Tuning a nanobody against acylneuraminate cytidylyltransferase

The target is a bacterial acylneuraminate cytidylyltransferase.

Target sequence: MRVVAIIQARMGSTRLPGKVLMPLSGVPVLEHVVQRVRACATVNEVVVATSNDVTDDVLADWCNRHEVEVFRGSLTDVLDRYYHCAERYSADAIVRITADCPAVDPLVIDGVVSAFLADSFDLFYLGGEFPDGLDCAVFSKEALSRAWREATLPSEREHVGPYITNHPEIFKIGQLIKFHGLSHHRWTLDEPRDLSFLQVIFSRLNASGTHIFHSEEVLQLLQREPEILNINGGIVRNEGLLKSVAADGEMG

Starting nanobody, numbered sequentially rather than by an antibody scheme: QVQLVESGGGLVQAGDSLRLSCAASGLTSSTYDMGWFRQAPGREREFVASINWGGNADYGTDSVKGRFAISRDNAKNTMYLQMNSLKPEDTAVYYCAAWDSGNPALAKFYWGQGTQVTVSS

Computed backbone of the complex, before any changes:
Amino acid sequence: MRVVAIIQARMGSTRLPGKVLMPLSGVPVLEHVVQRVRACATVNEVVVATSNDVTDDVLADWCNRHEVEVFRGSLTDVLDRYYHCAERYSADAIVRITADCPAVDPLVIDGVVSAFLADSFDLFYLGGEFPDGLDCAVFSKEALSRAWREATLPSEREHVGPYITNHPEIFKIGQLIKFHGLSHHRWTLDEPRDLSFLQVIFSRLNASGTHIFHSEEVLQLLQREPEILNINGGIVRNEGLLKSVAADGEMG
Amino acid sequence: QVQLVESGGGLVQAGDSLRLSCAASGLTSSTYDMGWFRQAPGREREFVASINWGGNADYGTDSVKGRFAISRDNAKNTMYLQMNSLKPEDTAVYYCAAWDSGNPALAKFYWGQGTQVTVSS
């Protein structure tokens, strides 16, 4: 089974323009994500999926210079971009990763992929009250293809997975519950305060640039220095999803 | 059969307060999140506030922060929205929603029928 991790990335961001190429400990955010996903034992290929829009030319150029596979597709129809990228790279299973998660944990990704492969699942994802920024979902090629053909809702096209979770009667779906009570944690990059938080985390845990720290190390640090959580506290989790879901109701 | 029933809407004057309630039944998940959305005439539906199973609240815009407070009573399967210092631009149909706490980004959303809030100047 060929497992392809697809990292969606765009330069466009309302709250933090160009965020995926901003440095953390001297290394671009996107490079951290690529390095961490490449550290997974269960992933055969890593591809950055960006848009055909000229504003993302710099991402494609960066990928080419750094010998990272890059696919270019639809700006707004993210499901279409994933489907065509999966076709191009002959994926049997697709791991969805967003480029705004520089602290993504390869051990968590491997856990989700391994659970997906243990049976004939269509979708397997990290569930429960986990830190924002550890998001991981694995799709069968068949389920991704069906979603691509049939999804009509804005949230389904933008976020890739919701068509499948909206139809549990036809898809086999599972989730890994690994974290409890941590949904207020924000390890993702959407706002300037998030960058400040991640700069502290990376300076503490990756000062040399050669260590792939894991979520347990982050949690231990935050237990010792809980004031670090205040740096980006109070920011809305999943705001983009909630806006998309609100727009779905326009049709009803 | 999942049902969400909103109540507490009405006509009030600018500066007044109003409290919305949403009673949930039929959810099969052991834990679930809830939220309020609103749609003003001629505008897209927008996110107002959400609250997870553990009681952590999020708010959609700066204009509602500090004026609106979301809360829940899990024993009654009921969520509340306290709306203070109401403005005419808060006039909308307010919808309750609920979804599985497991992974909201992948969850199915259930919706109520809505309750009208009208704020006159």

All structures and binding effects here are computed predictions, and none has been tested at the bench.

1. In the starting nanobody, Gly54 in CDR2 has no steady contact, while Leu106 in CDR3 rests against the target's Tyr125, Gly161 and Thr165. Does Gly54→Phe + Leu106→Val bring a gain, a loss or no change? A predicted gain. Phe54 reaches the target's His184, and Val106 keeps Tyr125 and Thr165, though without leucine's backbone hydrogen bond to the latter. The nanobody shifts, forming hydrogen bonds to the target's Glu129, Arg237 and Asn238 and losing one to Leu126. The new aromatic contact plausibly helps, but neither replacement is tested alone. This variant becomes the parent sequence, the base for further edits.

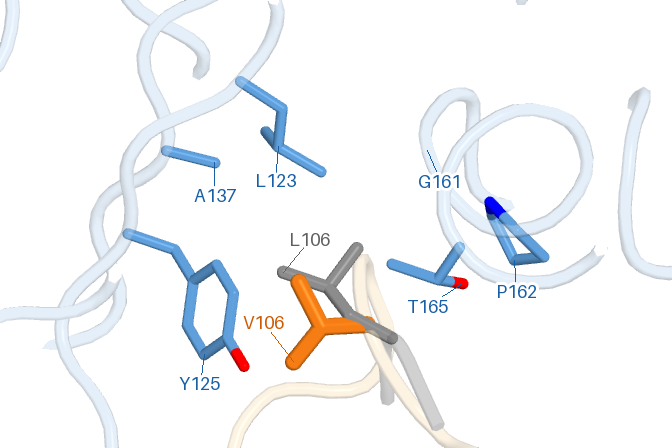
Leu106→Val near the target's Tyr125, Gly161 and Thr165, with the old side chain gray, the new one orange and target residues blue. Throughout, dashed lines are the polar contacts of just the one model drawn; a bond that most other predictions lack is treated as absent in the text.

2. Phe109 in CDR3 lies against Leu241, Leu242 and Val245 on a target helix. Is the Phe109→Val variant a stronger or weaker binder than the parent sequence? Far weaker, by prediction. No reliable binding arrangement emerges. Valine is still hydrophobic, but probably too short to cover this nonpolar patch, so Phe109 stays.

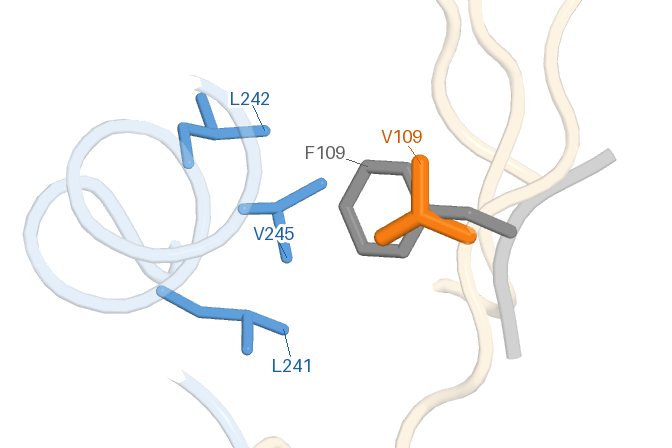
Phe109→Val beside the target's Leu241, Leu242 and Val245.

3. Ala57 in CDR2 grazes the target's Val236. In CDR3, Ser101 makes backbone hydrogen bonds to the target's Arg237 and Asn238, Val106 meets its Tyr125 and Thr165, and Phe109 covers the helix. Should we expect Ala57→Ser + Ser101→Tyr + Val106→Ala + Phe109→Asn to boost binding? No, expect a steep decline. The variant has no convincing placement and is dropped. Losing the Phe109 ring could be enough, though the other replacements may contribute.

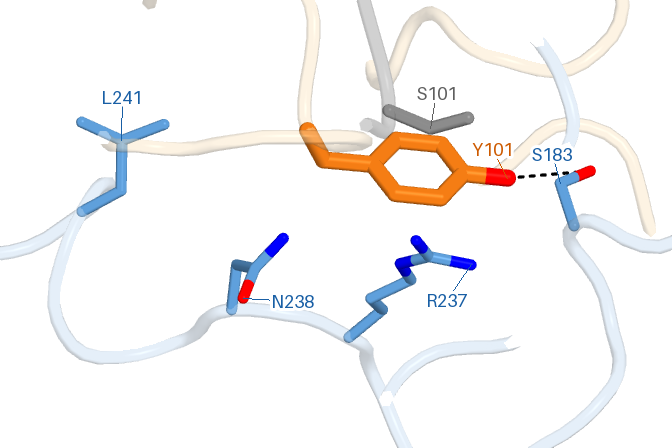
Ser101→Tyr with the target's Ser183, Arg237, Asn238 and Leu241.

4. Asn103 in CDR3 touches the target's Phe130 and hydrogen-bonds to the backbone of its Cys136. Does Asn103→Asp send predicted binding up, send it down or leave it flat? Up. Asp103 forms a salt bridge with the target's Arg96, which seems to outweigh sitting against the like-charged Asp135. Elsewhere, the binder's Ala107 gains a backbone hydrogen bond to the target's Thr165, while Ser101 loses its bond to Asn238. Asp103 joins the parent sequence.

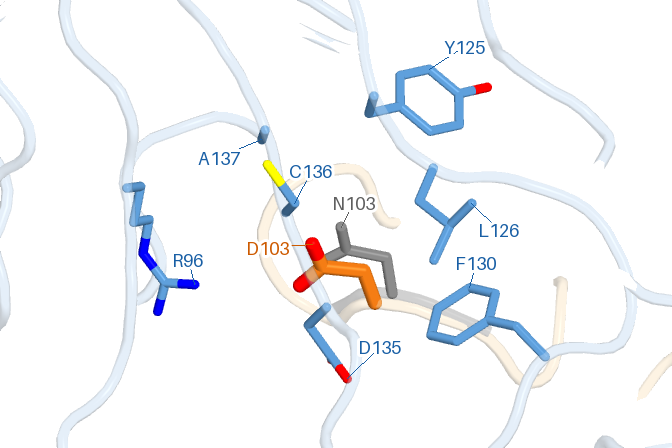
Asn103→Asp among the target's Arg96, Phe130, Asp135 and Cys136.

5. Next door in CDR3, Gly102 makes a backbone hydrogen bond to the target's Asn238. Gain, loss or no change from Gly102→Lys? A computed gain. Lys102 bonds to the backbone of the target's Ser183 instead, and the binder's Asn56 settles against the target's Val236. A long side chain probably helps by reaching a partner that glycine cannot. Lys102 is carried forward.

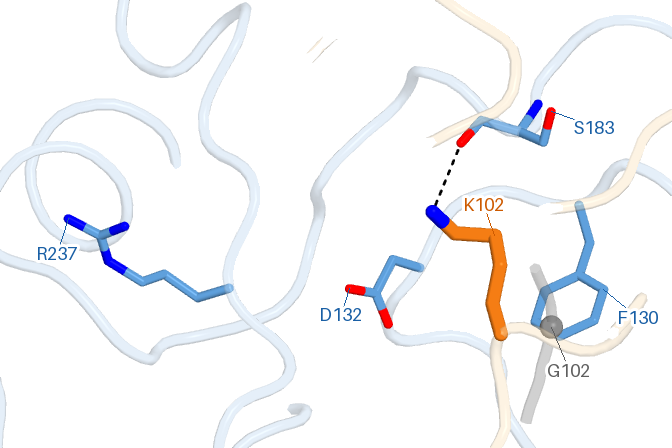
Gly102→Lys with the target's Phe130, Asp132, Ser183 and Arg237.

6. Phe54 now contacts the target's Ser183 and His184, and Val106 its Leu123 and Tyr125, while Asp103 and Phe109 hold the salt bridge and the helix. Does Phe54→Tyr + Asp103→Asn + Val106→Phe + Phe109→Ile make a stronger or weaker binder? A far weaker one is predicted, and the parent sequence stands. There is no dependable complex to inspect. Removing both the charge at 103 and the ring at 109 is a likely cause, but the effects cannot be separated.

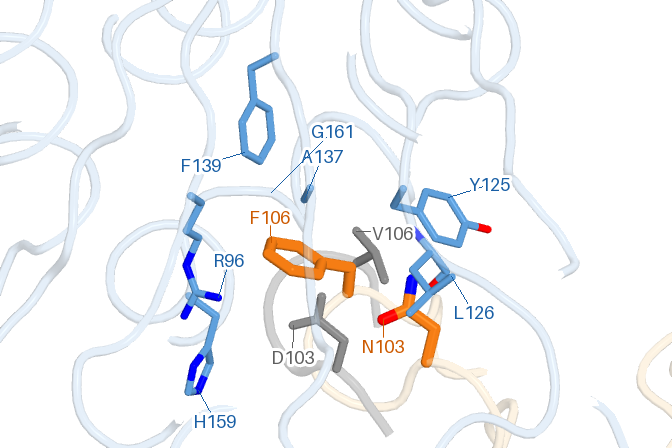
Asp103→Asn and Val106→Phe, overlaid on the parent's pose, near the target's Arg96, Tyr125 and Phe139.

7. Thr31 in CDR1 leans on the target's Glu129. Should Thr31→Ser boost binding? No, expect essentially no change. Ser31 only brushes the target's Glu129 and Ser183, which suggests that threonine's extra methyl group adds little here. The parent sequence keeps Thr31.

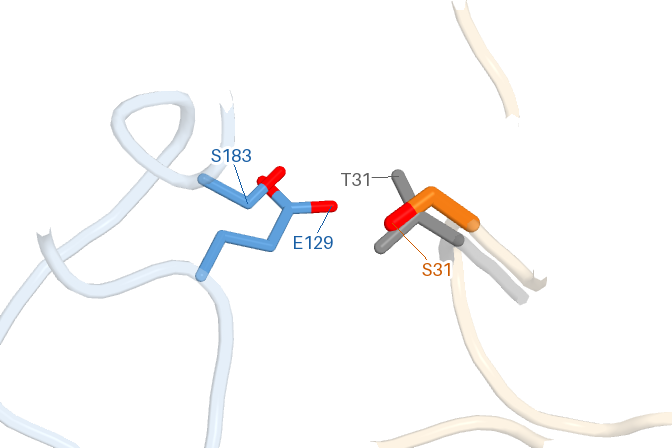
Thr31→Ser beside the target's Glu129 and Ser183.

8. Asn56 in CDR2 touches the target's Val236, and Asp103 pairs with its Arg96. Up, down or flat: how does Asn56→Asp + Asp103→Asn affect modelled binding? Down. Asp56 contacts the target's Gly234 instead, while Asn103 stays against Asp135 without a salt bridge. That missing charge pair is the likeliest explanation, and neither replacement is kept.

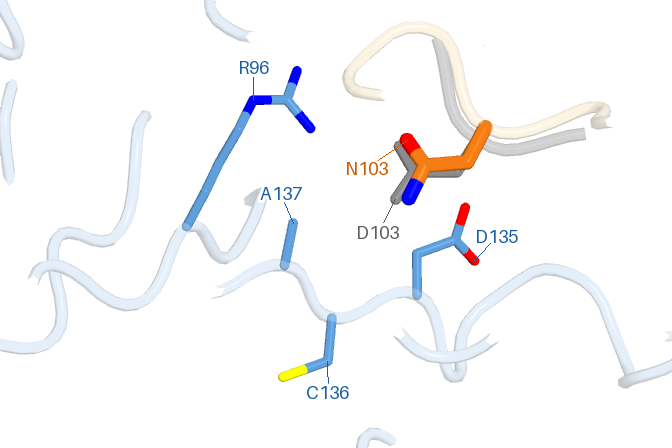
Asp103→Asn near the target's Arg96, Asp135, Cys136 and Ala137.

9. Ala105 in CDR3 nestles against the target's Arg96 and shares a backbone-to-backbone hydrogen bond with its Gly161. Is Ala105→Tyr a gain, a loss or no change? A large predicted loss, with no clear docking position. The two backbones run close together here, probably leaving no room for a tyrosine ring. The variant is set aside.

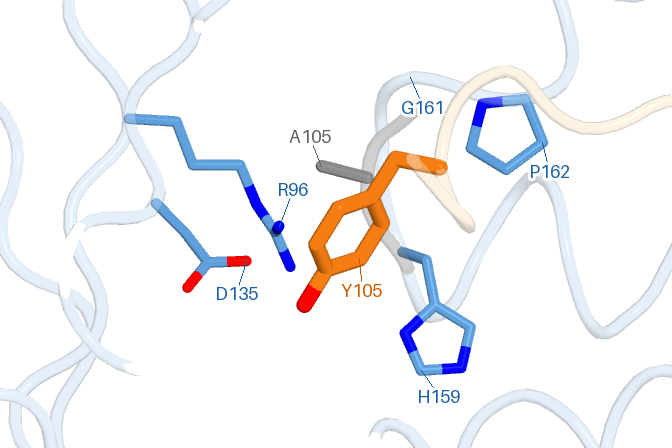
Ala105→Tyr with the target's Arg96, His159 and Gly161.

10. Ala107 in CDR3 touches the target's Leu241 and hydrogen-bonds through its backbone to the target's Thr165. Is the Ala107→Pro variant stronger or weaker than the parent sequence? It is expected to bind much more weakly, so alanine stays. The complex cannot be modelled with confidence. Proline lacks an amide hydrogen and restricts the backbone, and either property could upset this loop.

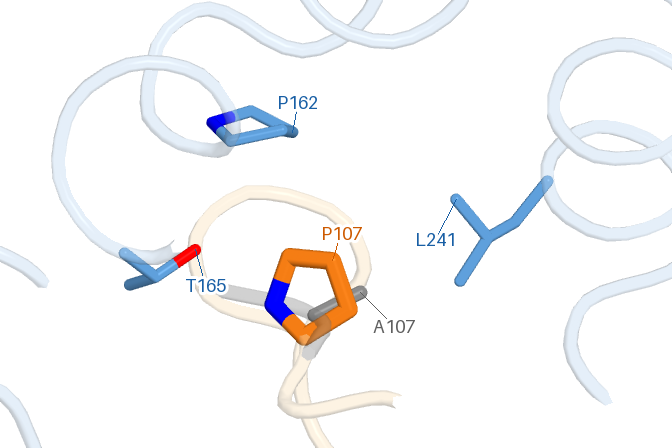
Ala107→Pro beside the target's Pro162, Thr165 and Leu241.

11. Asp103 bridges to the target's Arg96 while lying against its Asp135. Should we expect a boost from Asp103→Glu? No, expect a sharp decline. Glu103 keeps the same partners, and the binder's Val106 even adds contact with the target's Thr165, so the contacts do not explain the result. The extra methylene may fit poorly in a tight, charged site. Aspartate is retained.

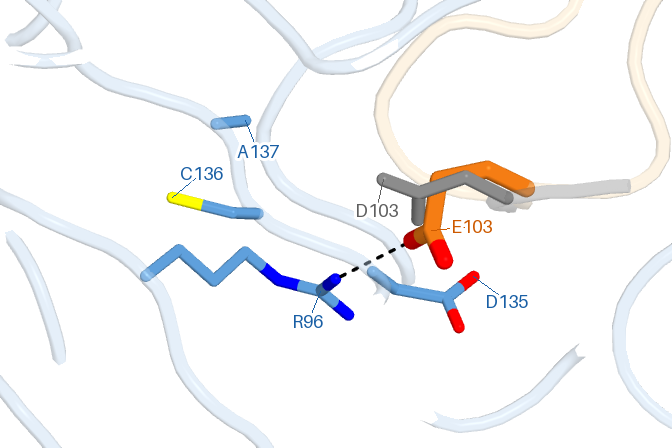
Asp103→Glu near the target's Arg96 and Asp135.

12. Thr31 touches the target's Glu129, Lys102 its Ser183 and Asp103 its Arg96, while Lys108 in CDR3 skims its Thr165 and Asn166. Up, down or flat for Thr31→Ser + Lys102→Arg + Asp103→Asn + Lys108→Pro? Predicted binding goes far down, and the variant, which finds no settled position, is discarded. Ser31 is harmless alone, so suspicion falls on the CDR3 replacements, perhaps the lost charge together with a rigid proline.

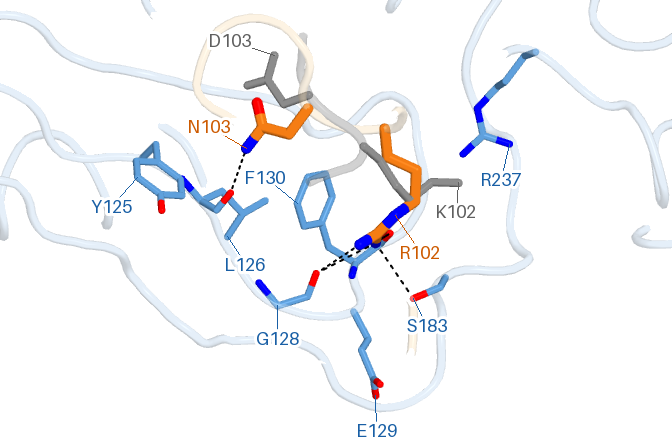
Lys102→Arg and Asp103→Asn with the target's Tyr125, Phe130, Ser183 and Arg237.

13. Asp103 sits by the target's Arg96 and Asp135. Gain, loss or no change from Asp103→Asn alone? A predicted loss. Asn103 still touches Asp135 but forms no salt bridge. The two side chains are nearly the same size, so the comparison points to charge as aspartate's advantage. The parent sequence is unchanged.

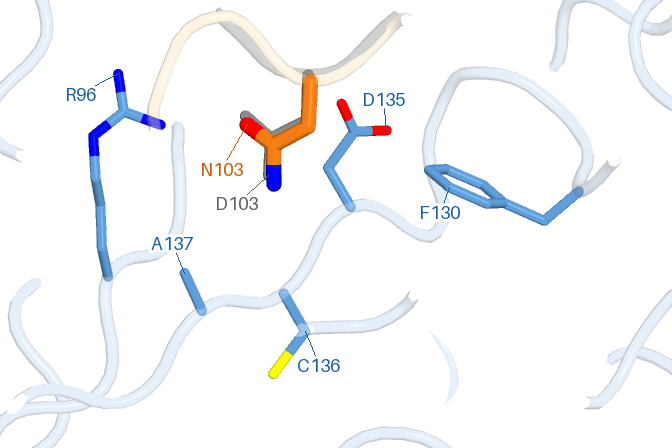
Asp103→Asn among the target's Arg96, Phe130 and Asp135.

14. In CDR2, Ser50 grazes the target's Leu242, Asn52 grazes its Val236, and Ala57 has no steady partner. Ala105 in CDR3 meets the target's Arg96 and Gly161. Is the Ser50→His + Asn52→Asp + Ala57→Asn + Ala105→Ser variant a stronger or weaker binder? Stronger, as computed. His50 rests on Val236 and Leu242, Asp52 presses on Val236, and Asn57 brushes it. Ser105 keeps Arg96 but loses the Gly161 bond, and the binder's Ala107 loosens from the target's Thr165 and Leu241. Closer CDR2 packing may outweigh those losses, though no single replacement can take the credit. All four enter the parent sequence.

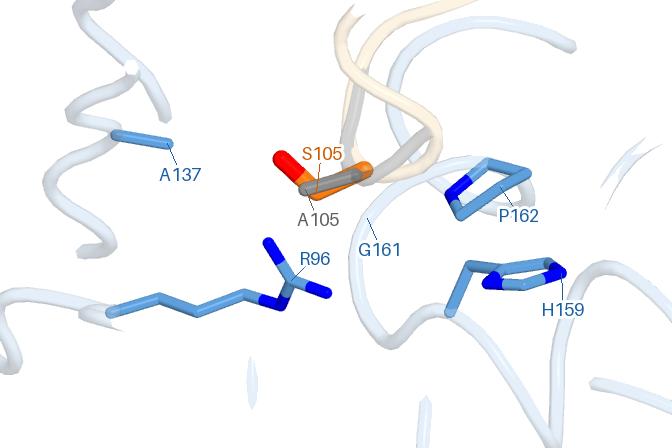
Ala105→Ser beside the target's Arg96, His159 and Gly161.

15. Lys102 now hydrogen-bonds to the target's Ser183 and Asn238, and Phe109 still covers the helix. Should Lys102→Asn + Phe109→Thr boost binding? No, expect a large decline. Asn102 keeps the Asn238 bond and touches the target's Arg237 but loses Ser183. Thr109 merely skims the target's Val245, and the binder's framework Arg45 loses its hydrogen bonds to the same helix. Uncovering the hydrophobic patch probably matters most, as valine at 109 suggests. Neither replacement is kept.

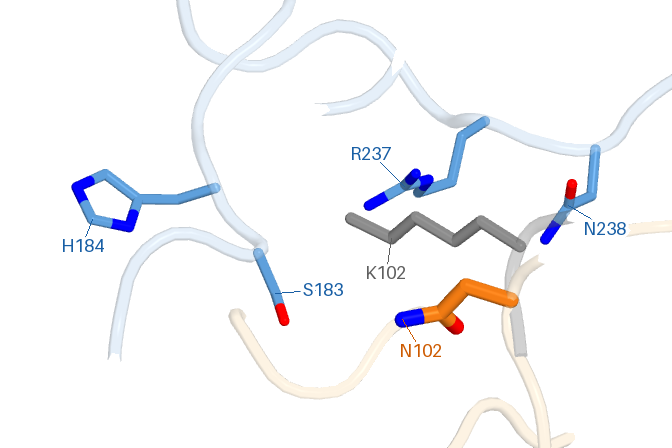
Lys102→Asn with the target's Ser183, Arg237 and Asn238.

16. Ser30 in CDR1 hydrogen-bonds to the target's Glu129, Asp103 and Ser105 both meet its Arg96, and Ala107 lightly touches its Thr165 and Leu241. Up, down or flat for Ser30→Ala + Asp103→Asn + Ser105→Ala + Ala107→Val? Down, in the prediction. Ala105 recovers the bond to the target's Gly161, and Val107 engages Thr165 and Leu241. These gains apparently fail to offset losing the salt bridge and the hydrogen bonds to the target's Glu129 and Asn238. The parent sequence stands.

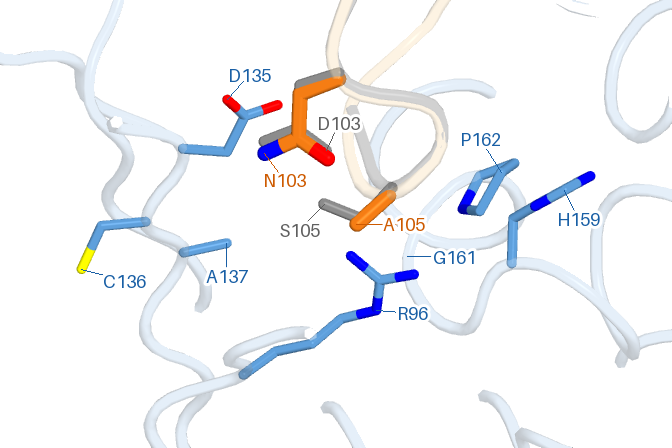
Ser105→Ala and Asp103→Asn near the target's Arg96, Asp135 and Gly161.

17. Asp52 in CDR2 lies against the target's Val236. Gain, loss or no change from Asp52→Val? A large predicted loss, so Asp52 stays. Although hydrophobic, Val52 hardly reaches Val236. Some CDR3 contacts return, but the binder's Ser30 loses its bond to the target's Glu129, Asn56 leaves the target's Gly234, and Asp58 loses a salt bridge to the target's Arg237. A small polar residue at 52 may support a loop shape that branched valine disturbs.

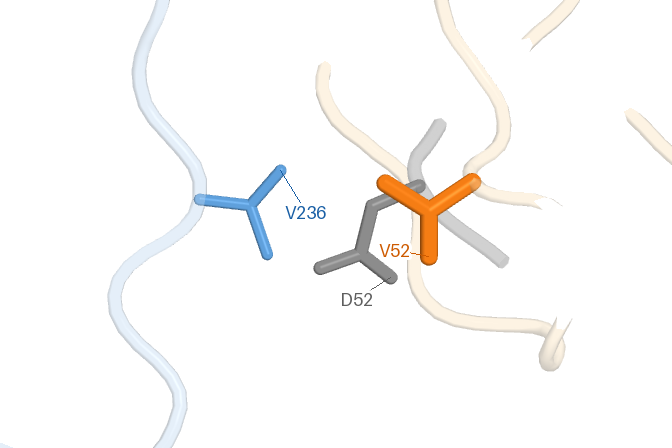
Asp52→Val beside the target's Val236.

The best design overall is variant 14, which is predicted to bind far better than the starting nanobody and has a confidently modelled interface. It carries Ser50→His + Asn52→Asp + Gly54→Phe + Ala57→Asn + Gly102→Lys + Asn103→Asp + Ala105→Ser + Leu106→Val.

Final sequence: QVQLVESGGGLVQAGDSLRLSCAASGLTSSTYDMGWFRQAPGREREFVAHIDWFGNNDYGTDSVKGRFAISRDNAKNTMYLQMNSLKPEDTAVYYCAAWDSKDPSVAKFYWGQGTQVTVSS

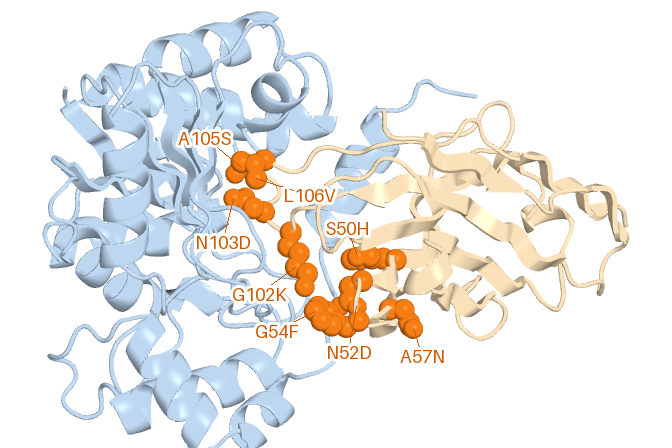
The final complex, with the target pale blue, the binder pale orange and side chains that differ from the start shown as orange spheres.

So what does this target want from a binder? The predictions favor two anchors in CDR3. One is phenylalanine at 109, covering the target's Leu241, Leu242 and Val245, with the binder's Phe37, Phe47, Trp99 and Trp111 lining the same helix. The other is aspartate at 103, paired with the target's Arg96. Both charge and length appear to count there, since asparagine fares worse and glutamate far worse.

Around those anchors, the predictions favor lysine at 102 to reach the target's Ser183, and a small residue at 105. In CDR2 they favor Asp52 against the target's Val236. His50 on the target's Val236 and Leu242, Phe54 on its His184 and Val106 on its Tyr125 also belong to the preferred design, though each arrives with other replacements, so its own value is less certain.

The changes to avoid, on these predictions, are a smaller or polar side chain at 109, a neutral or longer one at 103, a bulky ring at 105, proline at 107 and valine at 52.